Interviewer: The target is a DUF371 domain-containing protein from Methanomicrobiales.

Target sequence: MGIIRAEERVICYGHPNVRAEHKSTFEITCEENLSVKGTCIIGVSADKGAAGLSDIFRKTLCNDGAVLKTRLSVGNMTHTILSDGSGAFTLSHPTDLVWRRSTFVCPRTIGIYSDTVANKIPDGIISLLKDGAEMIVDLEVSFNPEVQSPSVLLPEGFFHTVEGCRCPSHKE

Starting minibinder sequence: GEEEEEEEELEEIEDELYDLLGFIRMAMRSVQGLGMQGEDSEKLQKFWKELKKLQKSVEKMLKAVQKKRKIAKKIKKAIKKQ

Predicted structure:
């Protein structure tokens, strides 16, 4: 009886074409290439995507009422992001991790209701990422199965908006 | 054109609604953290329910704005193809 917690670490890098202008999401990808059209992508060459997260992490995150804490560390700068997990998550994309301000879920989605998306990441962090700096992404998920969570009201078609899944491809 | 200005205004409204939703979700996470079994659990449960009503209202407005944006984009695309 108690809170279930799990942790993960994703290591990735910035890229000269990081724009961080997207208003709805931010994304981290295992892909090395980034075009200026990928305005949601802030990290490339990641060591894992959603499918690479450990079994305990994915099982904990895939619950309505789970809370995901994300800490971005670049040089001496950090930024902490709160978002939610969801029972609708599949966490099945081999290369990508996406946080969304909406409730849209696709295989990339690891956080919904995110309090930060690409255009809200501190400028100091974005400047370092444009120089190709290493970014450490520490993920902490917590879930209390004893607390009634009303997130179950979210999964119906209302929560699947198109905007979040349409982030431009980084391959162009 | 008027179609481009209308879509731009709808996009700004959508962004503002998402900001409002973010603040509501932050408040709800705080209420969850205080626990519903602590002192004055009845007031916390009531406060959570009121926040949930606000969340639903904002999400309904978001849905309406997103539907309008889809229509505006279709009209804009059709005009440019002529």

Designer: All structures and binding effects here come from computational prediction, not laboratory measurement.

Interviewer: With the starting binder as the template, is binding tighter or looser after p.Glu11Ala + p.Arg25Gln?

Designer: Much looser, by prediction. In the template's first helix, Glu11 forms a salt bridge with the target's Lys23, while Arg25 pairs with the target's Asp84 and rests against its Tyr113. Both replacements are uncharged, which may explain why the variant finds no reliable placement.

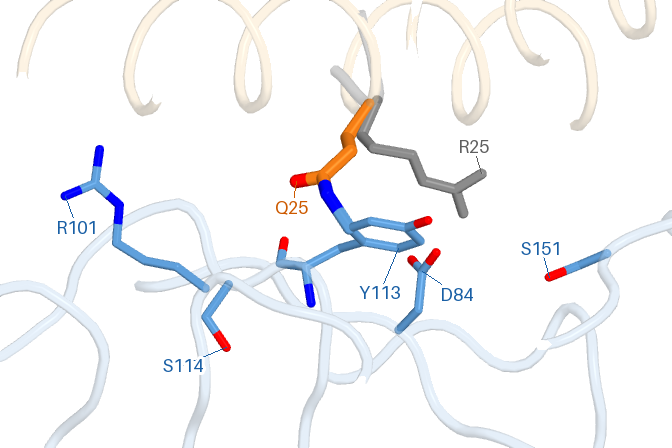
The p.Arg25Gln site near target Asp84 and Tyr113, with the old side chain gray, the new one orange and target residues blue. Each close-up shows one of several predicted models, with close polar atoms joined by dashes; only those that persist from model to model count as bonds in the text.

Interviewer: In which direction does p.Asp15Asn + p.Tyr18Leu + p.Gln55Glu push binding?

Designer: Sharply downward in the model, with the binding position left uncertain. Asp15 normally pairs with target Lys23 and Arg101, Tyr18 lies against target Arg101 and Ser102, and Gln55, on the second helix, hydrogen-bonds to target Tyr113. The mutations remove a charge, remove a ring and add a charge, respectively; any could contribute.

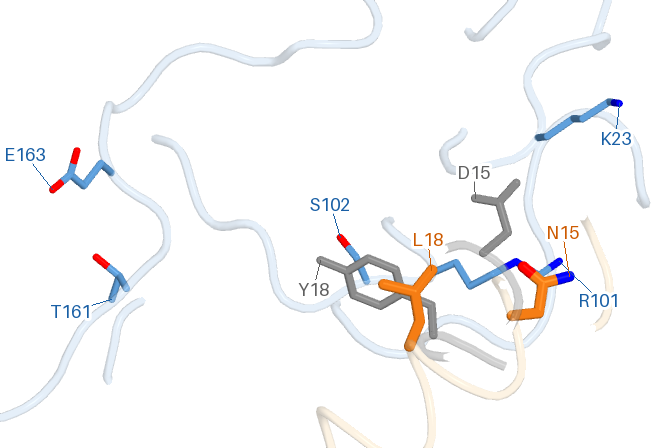
The p.Tyr18Leu and p.Asp15Asn sites with target Lys23, Arg101 and Ser102.

Interviewer: Does p.Glu11Gln + p.Glu14Asp improve complementarity with the target?

Designer: No, predicted binding worsens, and no dependable arrangement emerges. Glutamine keeps Glu11's size but lacks the charge that attracts target Lys23. Glu14 only grazes target Arg101, so I suspect position 11, although the shorter Asp14 may matter too.

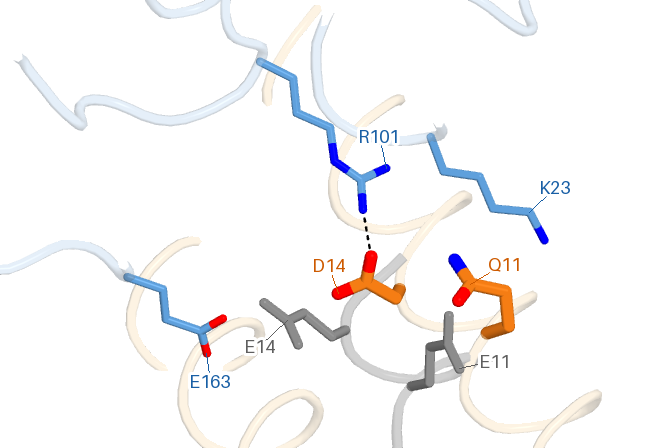
The p.Glu14Asp and p.Glu11Gln sites with target Lys23, Arg101 and Glu163.

Interviewer: Is binding lost with p.Tyr18Lys + p.Asp19Thr + p.Trp48Tyr?

Designer: Yes, computed binding declines, and the complex is poorly defined. Lysine puts a positive charge where the ring meets target Arg101, and threonine cannot reproduce Asp19's salt bridge with target Lys120. Trp48, on the second helix, merely brushes target Pro150 in the template.

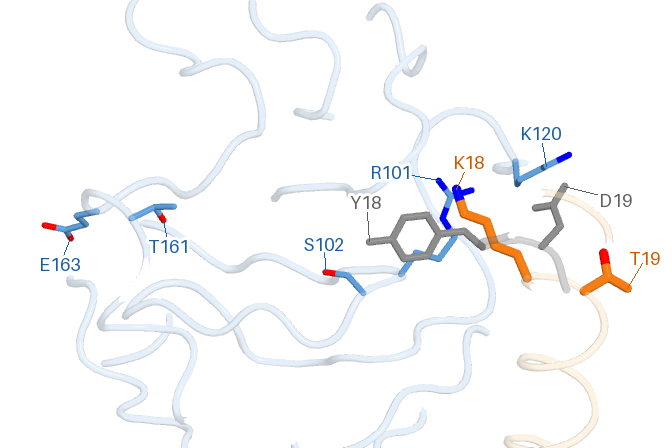
The p.Tyr18Lys and p.Asp19Thr sites with target Arg101, Ser102 and Lys120.

Interviewer: Tell me plainly whether p.Arg25Ile + p.Gln32Arg + p.Lys63Val helps or harms binding.

Designer: It harms predicted binding severely, leaving no trustworthy fit. Isoleucine lacks the reach and charge that let Arg25 pair with target Asp84, making it a plausible culprit. However, Lys63's packing against target Phe158 and Gln32's light touch on target Gly65 and Ser149 are also at stake.

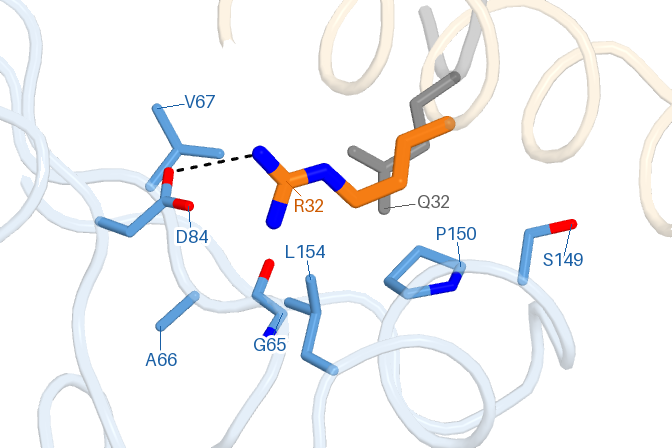
The p.Gln32Arg site with target Gly65, Val67 and Ser149.

Interviewer: Could you tell me how binding shifts, if at all, with p.Tyr18Lys + p.Trp48Tyr?

Designer: It shifts far downward in the prediction, again without a settled position. Asp19 is intact this time, so its replacement isn't needed for a decline. Since Trp48 contributes little contact, the likelier cause is trading the ring beside target Arg101 for a like charge.

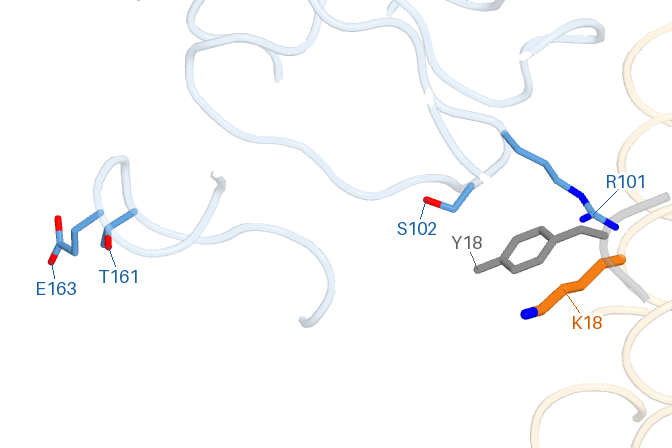
The p.Tyr18Lys site with target Arg101, Ser102 and Thr161.

Interviewer: Tighter or looser after p.Tyr18Trp + p.Gly22Ala?

Designer: Tighter, the model says, and this becomes the template. Tryptophan keeps the packing against target Arg101 and Ser102, where a flat ring can lie along arginine's side chain. Neither glycine nor alanine at 22 contacts the target consistently, so the contacts don't explain the gain. Alanine may steady the first helix, but neither mutation is isolated.

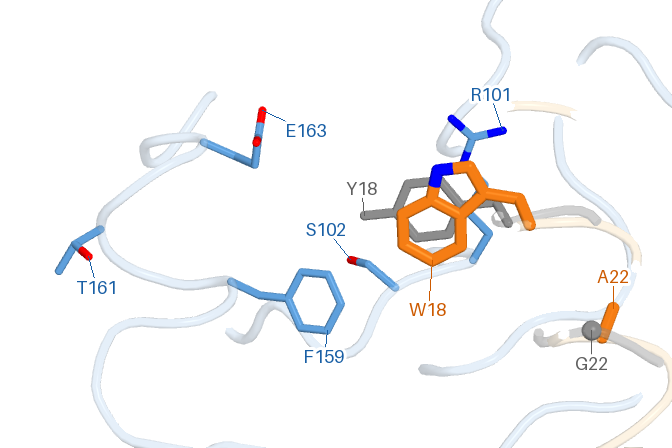
The p.Tyr18Trp and p.Gly22Ala sites with target Arg101, Ser102 and Phe159.

Interviewer: Which way does p.Trp18Lys + p.Met36Tyr + p.Ile71Val push binding?

Designer: Steeply downward, as computed, with no convincing docking. Met36, in the binder's loop, only skims target Val147, and Ile71 has no lasting target contact. That again points toward losing the ring against target Arg101 and Ser102.

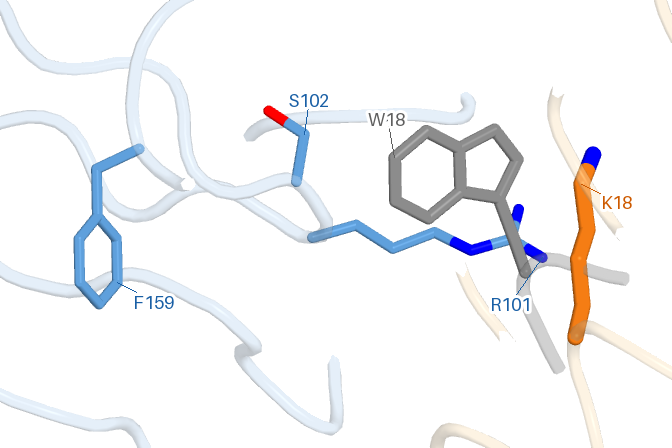
The p.Trp18Lys site with target Arg101, Ser102 and Phe159.

Interviewer: Does p.Asp19Arg + p.Gln32His + p.Lys52Phe improve the fit?

Designer: No, modelled binding worsens greatly. Arg19 gives up the salt bridge to target Lys120, which could now repel it. The binder moves, and its Asp15 loses target Lys23. His32 exchanges a hydrogen bond to the target's Gly65 backbone for contacts with its Val67, Ser142 and Gln148, while Phe52 settles against its Pro150 and Val152. Those additions apparently cannot compensate.

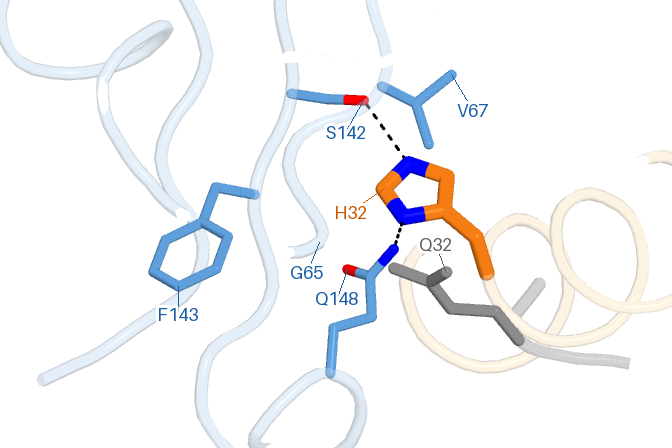
The p.Gln32His site with target Gly65, Val67, Ser142 and Gln148.

Interviewer: Is binding lost with p.Trp18Gln + p.Arg29Asn + p.Lys63Trp?

Designer: Yes, predicted binding falls heavily, and the placement is unresolved. The template's Arg29 lies along target Leu82 and Ser83, pairs with Asp84 and hydrogen-bonds to the Tyr113 backbone. Short, neutral asparagine is unlikely to do all that. The ring at 18 also goes, while Lys63 has no stable contact to lose here.

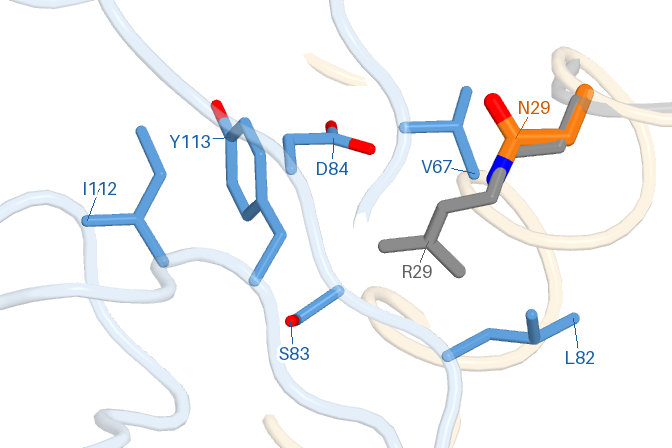
The p.Arg29Asn variant overlaid on the template's pose, with target Leu82, Ser83, Asp84 and Tyr113.

Interviewer: Plainly, does p.Gln32Arg + p.Trp48Tyr + p.Lys63Gln help or harm?

Designer: Neither, really, by prediction, so the template stays. As the binder repositions, Arg32 trades the target's Gly65 for hydrogen bonds to its Ser149 and Gln148 backbone. Tyr48 brushes target Ser149, and Gln63 meets target Phe158. Tolerance of Arg32 and Tyr48 here strengthens the suspicion that their companions drive the earlier declines.

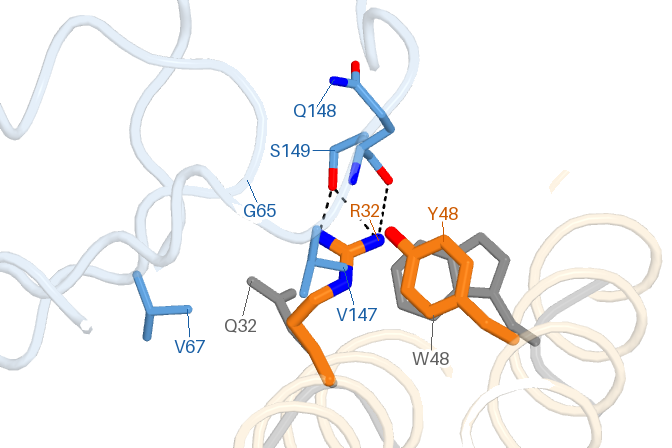
The p.Gln32Arg and p.Trp48Tyr sites with target Gly65, Gln148 and Ser149.

Interviewer: How does binding shift, if at all, with p.Asp19Gln + p.Leu21Arg?

Designer: Strongly downward in the model, which cannot place the binder with confidence. Glutamine removes the charge facing target Lys120, and arginine puts a long, charged side chain where Leu21 makes hydrophobic contact with target Tyr113. Either could be costly.

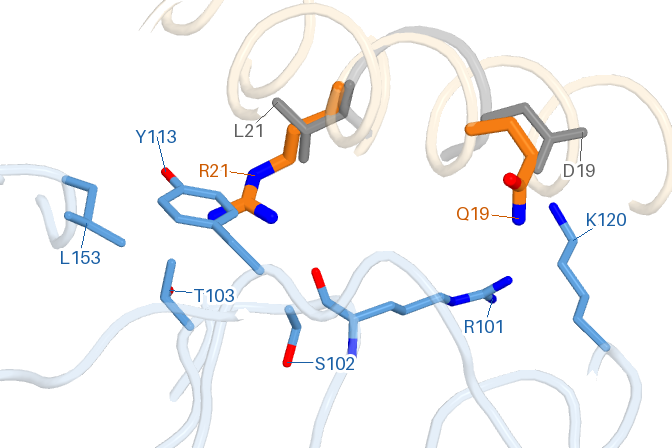
The p.Leu21Arg + p.Asp19Gln variant overlaid on the template's pose, with target Arg101, Tyr113 and Lys120.

Interviewer: Is it tighter or looser with p.Gln32Met + p.Lys52Ile + p.Glu59Tyr?

Designer: Looser, as predicted. Tyr59 abandons glutamate's hydrogen bond to target Tyr113 and meets target Leu154, Pro155 and Glu156 instead. The binder shifts, and its Leu21 also leaves Tyr113. Met32's side chain cannot keep the hydrogen bond to target Gly65, and Ile52 makes no regular contact. Loosening the hold around Tyr113 may be part of the cost.

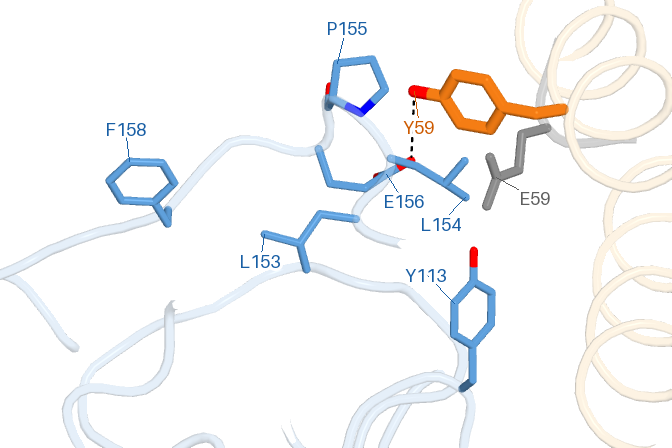
The p.Glu59Tyr site with target Tyr113, Leu154, Pro155 and Glu156.

Interviewer: In which direction does p.Glu11Tyr + p.Arg29His + p.Lys52Tyr move binding?

Designer: Downward, in the prediction. Tyr11 leans on target Lys23 and hydrogen-bonds to target Asn119, but forms no salt bridge. His29 touches the target's Val67 and hydrogen-bonds to its Asp84, yet loses arginine's charge pairing and reach to Tyr113. Tyr52 makes only glancing contact. In the altered pose, the binder's Asp15 switches from target Lys23 to Lys120. Neutral contacts seem poor substitutes for these charged pairs.

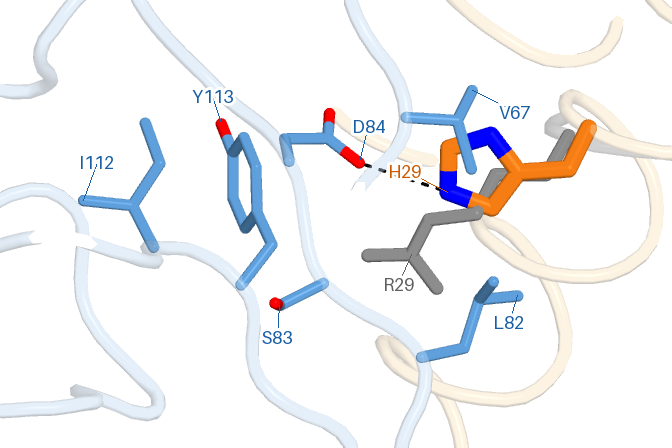
The p.Arg29His site with target Val67, Asp84 and Tyr113.

Interviewer: Does p.Trp18Tyr + p.Met26Asn + p.Lys52Tyr improve complementarity?

Designer: Yes, computed binding improves, and this becomes the template. Tyr18 keeps a ring against target Arg101 and Ser102. Where Met26 has no steady partner, Asn26 offers an amide that hydrogen-bonds to target Asp115. Tyr52 rests on target Pro150, which lysine only grazes. The pose adjusts, bringing the binder's Ala22 onto Asp115 and its Arg29 onto target Val67. These additions plausibly help, though the credit can't be divided.

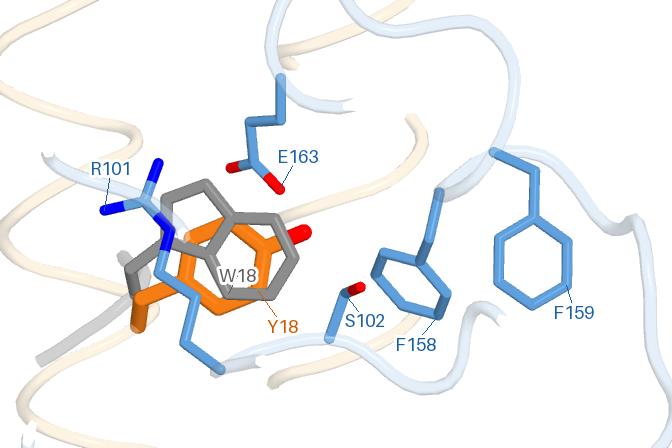
The p.Trp18Tyr site with target Arg101, Ser102 and Phe158.

Interviewer: Is binding lost with p.Asp15Ala + p.Met36Phe + p.Lys73Tyr?

Designer: No, predicted binding is about preserved, and the template stays. Ala15 gives up the salt bridges to target Lys23 and Arg101, but the binder shifts and its Glu14 picks up Arg101. Phe36 packs against target Val147 as methionine does. Tyr73, replacing a lysine with no regular partner, reaches target Phe158, Phe159 and Val162. Gains and losses may cancel.

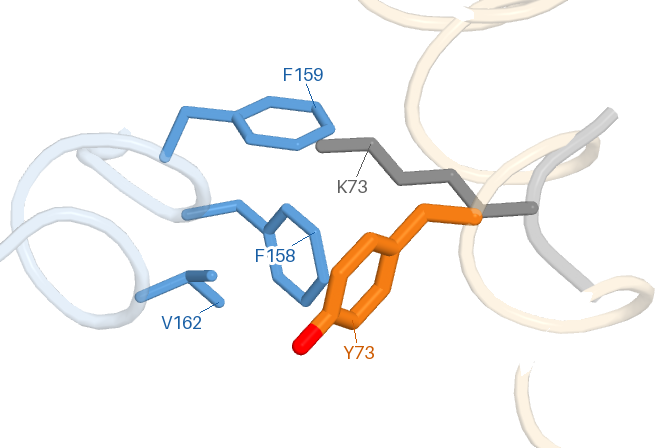
The p.Lys73Tyr site with target Phe158, Phe159 and Val162.

Interviewer: Does p.Glu11Leu + p.Glu59Arg + p.Lys70Arg help or harm?

Designer: It harms modelled binding greatly. Leu11 scarcely reaches target Lys23, so that salt bridge disappears. Arg59 still hydrogen-bonds to target Tyr113 but loses target Phe158, and as the binder moves, its Gln55 lets go of Tyr113. Arg70 loses only a faint touch on target His160, so positions 11 and 59 are the stronger suspects.

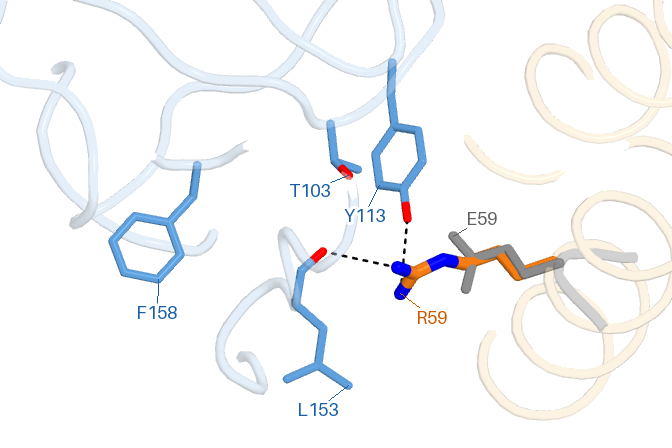
The p.Glu59Arg site with target Thr103, Tyr113 and Phe158.

Interviewer: Which design comes out best overall?

Designer: The template carrying p.Gly22Ala + p.Met26Asn + p.Lys52Tyr relative to the start, with tyrosine restored at 18. It is predicted to bind far better than the starting binder, with a confidently modelled interface.

Its sequence: GEEEEEEEELEEIEDELYDLLAFIRNAMRSVQGLGMQGEDSEKLQKFWKELYKLQKSVEKMLKAVQKKRKIAKKIKKAIKKQ

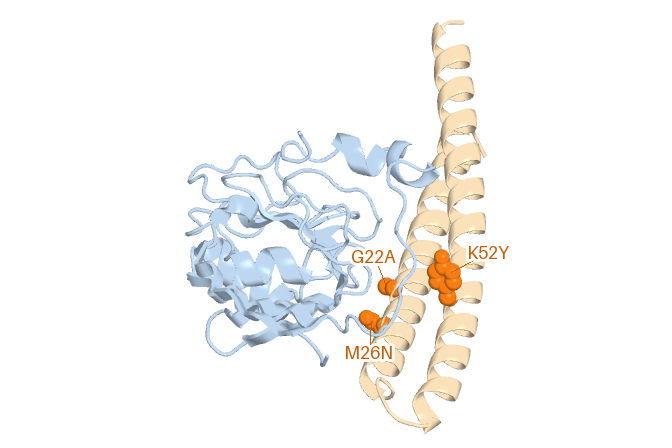
The final complex, with the target pale blue, the binder pale orange and side chains that differ from the start as orange spheres.

Interviewer: What does this target want from a binder?

Designer: The predictions favor a first helix with acids at one end and arginines further along. The binder's Glu11, Asp15 and Asp19 face target Lys23, Arg101 and Lys120, while Arg25 and Arg29 converge on target Asp84. Every variant replacing Glu11, Arg25 or Arg29 fares worse. Asp15 looks more negotiable, perhaps because Glu14 can step in. Position 18 favors an aromatic ring, tyrosine or tryptophan, against target Arg101.

Around target Tyr113, the predictions favor hydrophobic Leu21 and hydrogen bonds from Gln55 and Glu59 on the second helix. The best design adds small Ala22 and polar Asn26 against target Asp115, and Tyr52 against target Pro150. Binder positions 32, 36, 48 and 63 appear more tolerant.

The predictions argue against positive charges at 18 or 19, shorter neutral replacements for those arginines, and new peripheral packing bought at the expense of the existing charge network. Because every trial combines mutations, each preference remains an inference.